# Reshaping a minibinder for a Myb/SANT-like domain

The starting design was a helical minibinder of 92 residues, which laid its second and third helices against a Myb/SANT-like DNA-binding domain-containing protein from Osteoglossocephalai.

Target sequence: MADSGDAGLYKWSDEDTRELIRWRVANEALFTGKRNAAVRGFEAFVLEKKLKGKVTPVFVKKKWENLKQK

Starting design: SRAVIDELRTFLAEMMANLRAFMQSGGVAELERLLESFNSMPSDIIERFEAKSSDLSEEAYDAIEELVEDEMQKAFEELAAAIEEKKAALAQ

The predicted pose of the binder on its target:
């Protein structure tokens, strides 16, 4: 009953990063606006990967922004 | 634009105070549901404060966005930690 109840912070992996990159490229249309579009777009990633309550779209956006700087 | 950012700082400070009080009084299931609301909450707040002025500079918008994002991520992490603490206490 408490098996899925690990409420601690999700451990973001290298595979998650690769999935984010692939997803972002495949979903460019969600990021068409200049303002607020990025956070709104990453809400879809969180929902699609069933990470709601484990990470935020803000965290995902920051992961993406860090990748662009490399 | 500075007035909107000052209003936002006040809103976020009050929200954090309320969240911390709720972390003390809330049950695990209730707090876990609150965690899930963080999926849409940052965007909702940014949109609310962006709408307060039709002439926001890009710099002012970026400040709003950064402030909300930083505070929401902090709040999420505090809430997650509080949930784990409550779970540990219940297991004793």
């Amino acid at each position: 009953m408490a098996d899925s109840g690990d409420a601690g912070l999700y451990k973001w992996s290298d595979e998650d990063t690769r999935e984010l990159i692939r997803w972002r490229v495949a979903n460019e249309a969600l990021f068409t606006g200049k303002r607020n579009a990025a956070v709104r777009g990453f809400e879809a990633f969180v929902l699609e990967k069933k990470l709601k309550g484990k990470v935020t779209p803000v965290f995902v956006k920051k992961k993406w922004e860090n990748l662009k700087q490399k | 634009s500075r007035a909107v950012i000052d209003e936002l700082r006040t809103f976020l400070a009050e929200m954090m105070a309320n969240l911390r009080a709720f972390m003390q009084s809330g049950g695990v299931a209730e707090l876990e549901r609150l965690l899930e609301s963080f999926n849409s909450m940052p965007s909702d707040i940014i949109e609310r404060f962006e709408a307060k002025s039709s002439d926001l500079s890009e710099e002012a918008y970026d400040a709003i966005e950064e402030l909300v994002e930083d505070e929401m991520q902090k709040a999420f992490e505090e809430l997650a930690a509080a949930i784990e603490e409550k779970k540990a206490a219940l297991a004793q």

Acidic binder side chains paired with the target's R35, R40, K61 and K62, while the binder's F76 rested on the target loop from G53 to T56. Every structure and effect on binding described here came from computation, with nothing measured experimentally.

## 1. F38Y

The binder's F38, in helix 2, only grazed target T56 and P57. With tyrosine there, the predicted effect was negative. Y38 brushed P57 alone, and contacts with target R35 shifted elsewhere, leaving no clear local explanation.

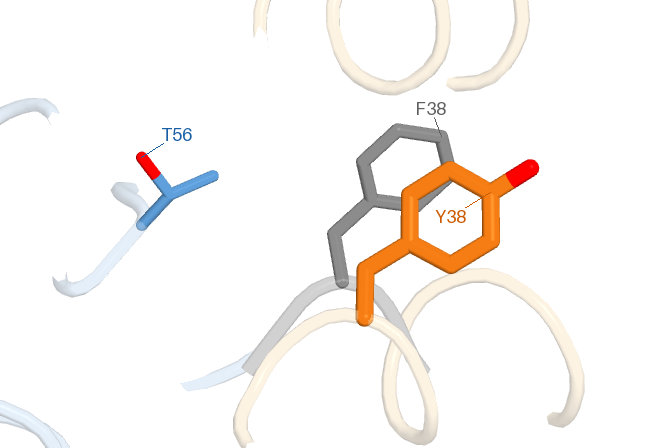
F38Y beside target T56, with the old side chain gray, the new one orange and the target blue. Each close-up shows one of several predicted models, with close polar atoms joined by dashes; the text goes by what most predictions agree on, which may be fewer bonds.

## 2. N39K+E47A

Binder N39 lay against target V46, K52 and P57, while E47 bonded to target N36 and R40. The predicted effect was strongly negative, and the binder could not be placed reliably. Losing a salt bridge or putting lysine near target K52 may have been responsible.

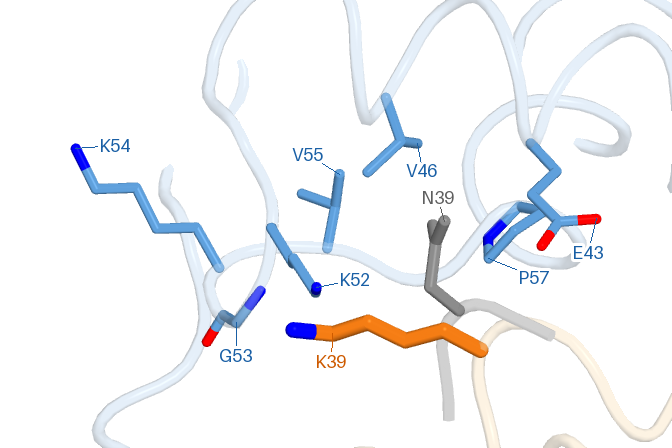
N39K among target E43, V46, K52 to V55 and P57.

## 3. S43G+A81R

Binder S43 touched target R40 and hydrogen-bonded to target E43; A81 had no lasting contact. Together, the changes had a positive predicted effect, making this the best design so far. The backbone of G43 bonded to R40, while R81 found no steady partner. Glycine perhaps allowed a closer approach, though neither change was tested alone.

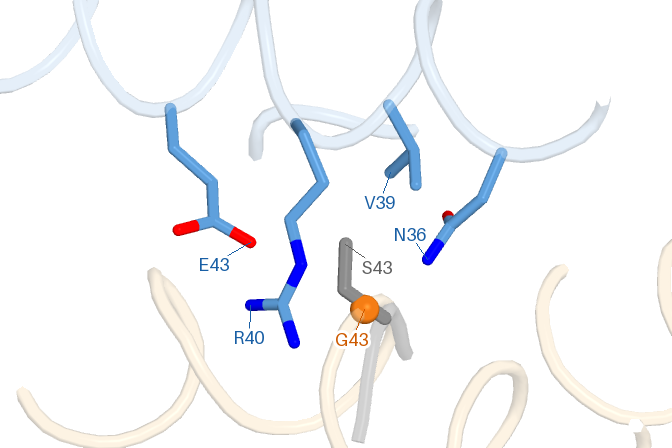
S43G with target N36, V39, R40 and E43.

## 4. Q73W+F76L

In helix 3, Q73 hydrogen-bonded to target T56, and F76 covered the target's G53 to T56 loop. Replacing both gave a strongly negative predicted effect. W73 reached target V58, F59 and K62, but L76 kept only T56. The new packing apparently could not repay the lost hydrogen bonding and loop coverage.

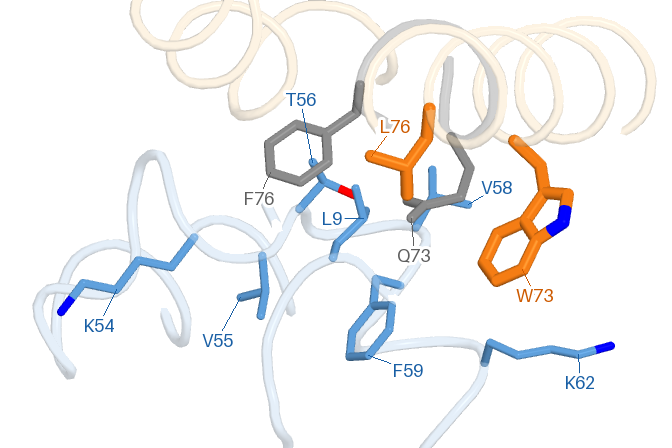
Q73W+F76L with target L9, K54 to T56, V58, F59 and K62.

## 5. G43R

The binder's G43 held target R40 through its backbone. For arginine, the predicted effect was sharply negative. R43 paired with target E43 but brought positive charge beside R40, which lost its salt bridge to binder D44. Repulsion and crowding probably outweighed the new pair.

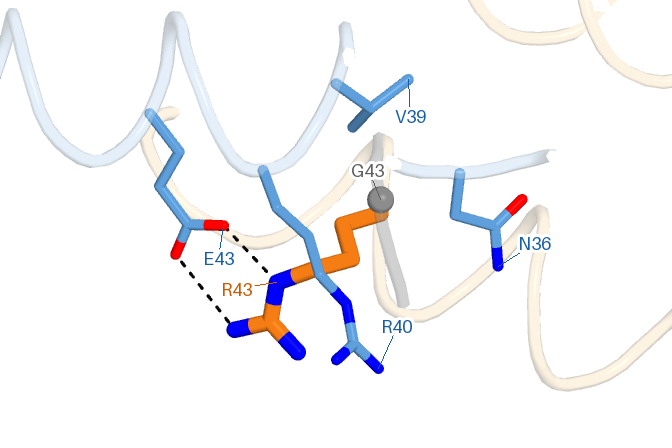
G43R with target N36, V39, R40 and E43.

## 6. D44E+F76Y+E84D

Binder D44 paired with target R40, F76 covered the target loop, and E84 leaned on target A7 and G8. The predicted effect was strongly negative. Y76 and D84 hydrogen-bonded to the target's backbone, but E44 hardly reached R40. The lost salt bridge was one plausible cause among several.

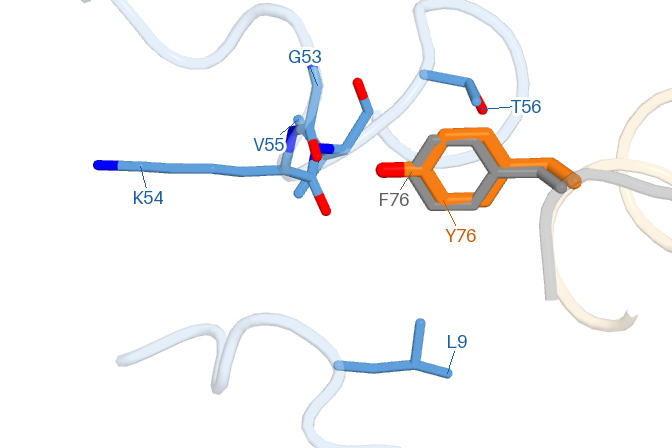
F76Y with target L9 and G53 to T56.

## 7. E47M+F76L

This variant replaced E47, a partner of target R40, and F76, the ring against target G53 to T56. A large negative predicted effect followed, with no dependable binding arrangement. Giving up a charge pair and broad packing together may have cost too much.

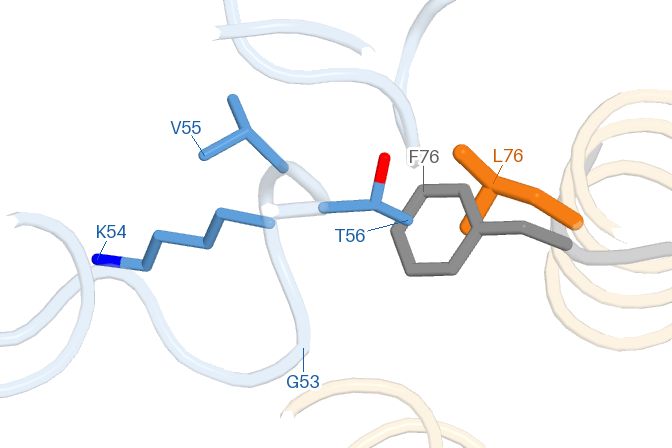
F76L overlaid on the earlier design's pose, with target G53 to T56.

## 8. E36W+N39S+E69Y

Binder E36 and N39 touched target K52, with N39 also meeting V46; binder E69 lay on target V58 and paired with K61. The predicted effect was heavily negative. The complex was too uncertain to interpret, although removing the acid facing K61 could have contributed.

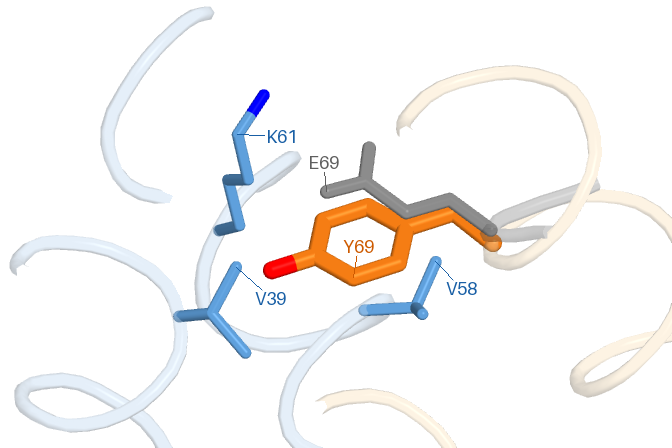
E69Y with target V39, V58 and K61.

## 9. N39T

Here N39, against target V46 and K52, was changed alone. The predicted effect was positive, and threonine was carried forward. T39 settled against target V46 and L47, where its methyl group probably suited the hydrophobic surface better than an amide had.

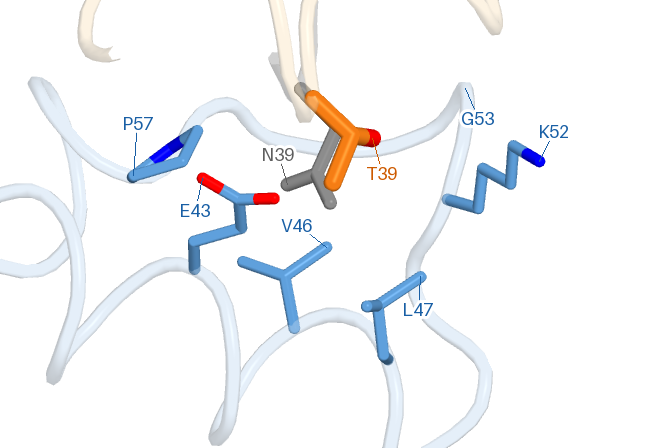
N39T with target E43, V46, L47, K52, G53 and P57.

## 10. I45T+K52L+E58D

The binder's I45 and K52 made no persistent target contact, while E58 paired with target R35. This combination had a positive predicted effect, and all three changes were kept. D58 retained the pairing, binder E50 gained a salt bridge to R35, and T45 and L52 stayed off the interface. The shorter acid may have positioned R35 better, but its share could not be separated.

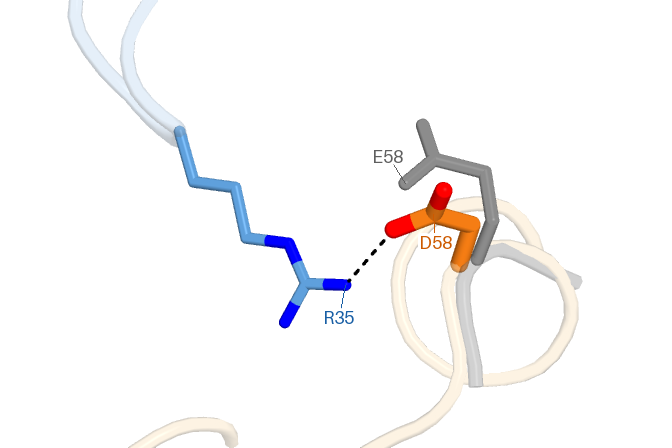
E58D beside target R35.

## 11. F38Q

Glutamine replaced the binder's F38, which still only skimmed target T56 and P57. The predicted effect was strongly negative, and no trustworthy placement emerged. Such faint contacts did not explain this; the ring might have supported the binder's own fold.

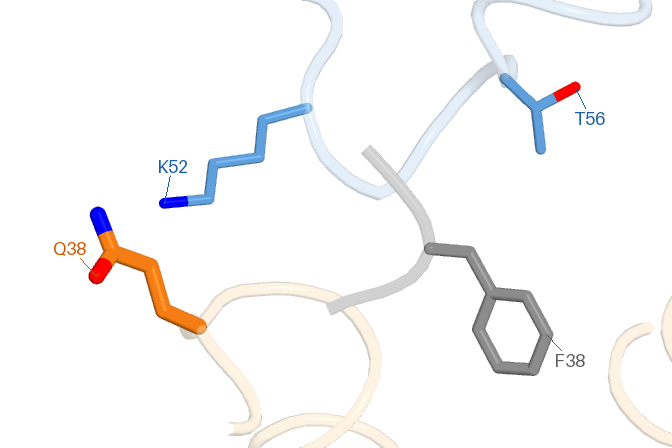
F38Q overlaid on the earlier design's pose, with target K52 and T56.

## 12. E65Y

Binder E65 formed a salt bridge with target K61. Tyrosine's predicted effect was negative. Y65 lay against target R35 and N36 instead, and R35 lost its bonds to binder E50 and L56. The ring seemingly sacrificed one charge pair and disturbed another.

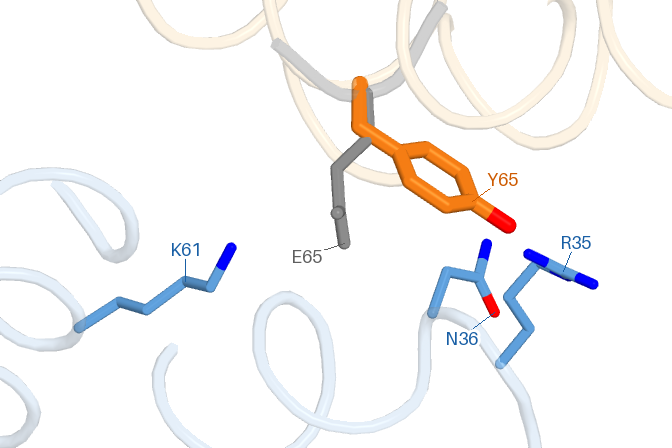
E65Y with target R35, N36 and K61.

## 13. G43S+E50D+Y61F

Binder G43 and Y61 hydrogen-bonded to target N36, while E50 and Y61 both contacted target R35. The predicted effect proved strongly negative. S43 bonded to target E43, D50 still paired with R35, and F61 still touched it. Both hydrogen bonds to N36 were gone, which may have mattered.

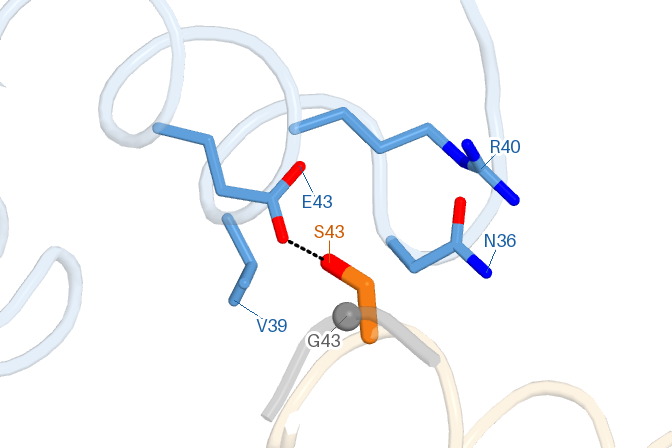
G43S with target N36, V39, R40 and E43.

## 14. F38W

A larger ring replaced the binder's F38, at the fringe of target T56 and P57. The predicted effect was negative, even though W38 made firmer contact with T56. Fit within the binder possibly counted for more than reaching the target.

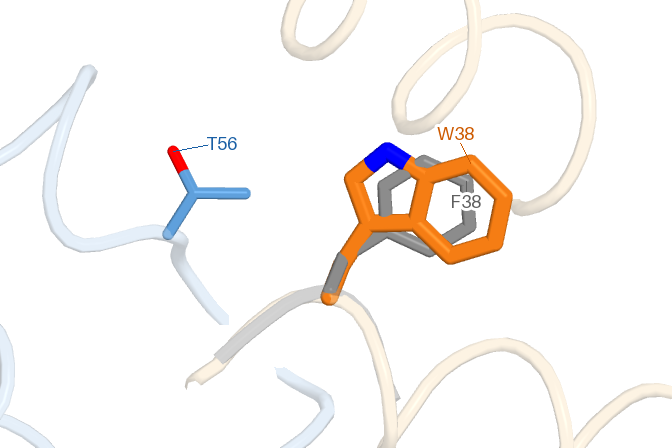
F38W beside target T56.

## 15. T39S

Serine removed a methyl group from binder T39, which sat against target V46 and L47. A negative predicted effect resulted. S39 touched target K52 instead, supporting the idea that the methyl engaged the hydrophobic patch.

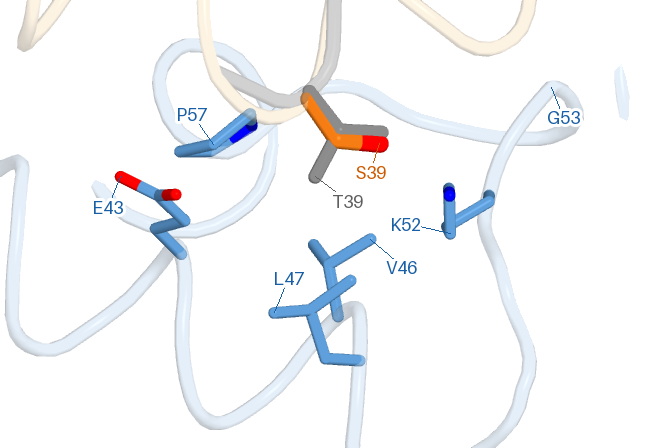
T39S with target E43, V46, L47, K52, G53 and P57.

## 16. F38M

Flexible methionine replaced binder F38 and its glancing contacts with target T56 and P57. The predicted effect came out negative. M38 had no stable target contact, and bonds around target R35 and N36 rearranged. Hydrophobicity alone was apparently no substitute for phenylalanine's shape.

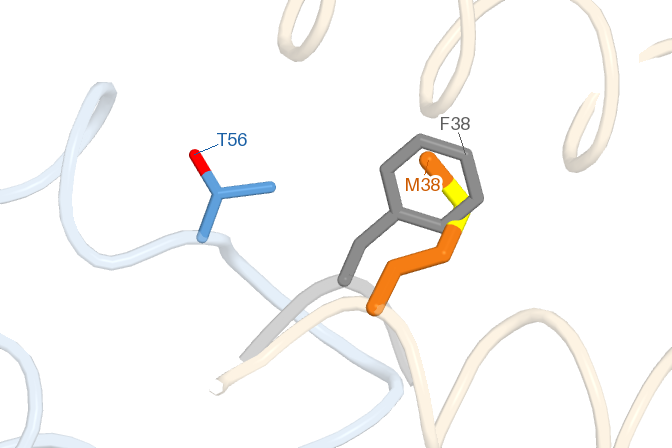
F38M beside target T56.

## 17. G43S+D58E+F76Y

Binder G43 bonded to target N36, D58 paired with target R35, and F76 spanned target G53 to T56. The predicted effect was strongly negative. S43 hydrogen-bonded to target R40 and E43, and Y76 to the loop's backbone, but Y76 packed only against T56 and E58 scarcely met R35. The added hydrogen bonds seemingly did not offset these losses.

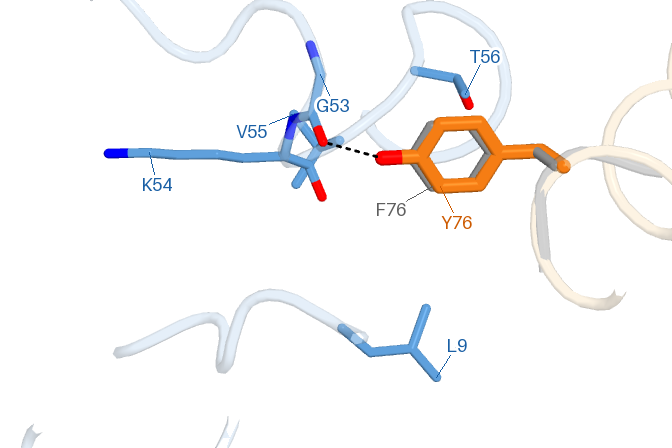
F76Y with target L9 and G53 to T56.

## The final design and what the target wants

The best design overall was variant 10, carrying N39T+S43G+I45T+K52L+E58D+A81R. Relative to the start, the predicted effect was strongly positive, and the interface was modelled with confidence.

Final design: SRAVIDELRTFLAEMMANLRAFMQSGGVAELERLLESFTSMPGDTIERFEALSSDLSDEAYDAIEELVEDEMQKAFEELARAIEEKKAALAQ

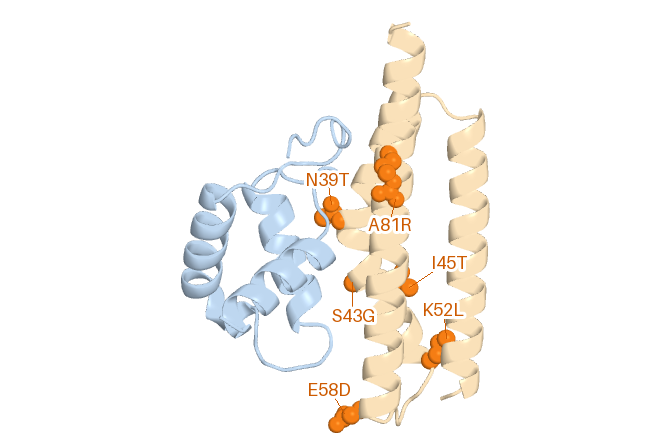
The final complex, with the target pale blue, the binder pale orange and side chains that differ from the start as orange spheres.

The predictions favored acids facing the target's basic residues: binder E50 and D58 for R35, D44 and E47 for R40, and E65 and E69 for K61. Hydrogen bonds complemented these, from binder G43 and Y61 to target N36 and from Q73 to target T56.

They also favored particular shapes in the binder: threonine at 39 against target V46 and L47, glycine at 43, and phenylalanine at 76 across the target loop, although 76 was only changed alongside other positions. Phenylalanine at 38 outperformed every replacement tried despite hardly meeting the target.

The predictions argued against bulky positive charge beside target R40, against swapping salt-bridging acids for uncharged side chains, and against accepting new contacts at the expense of established charge pairs and loop packing.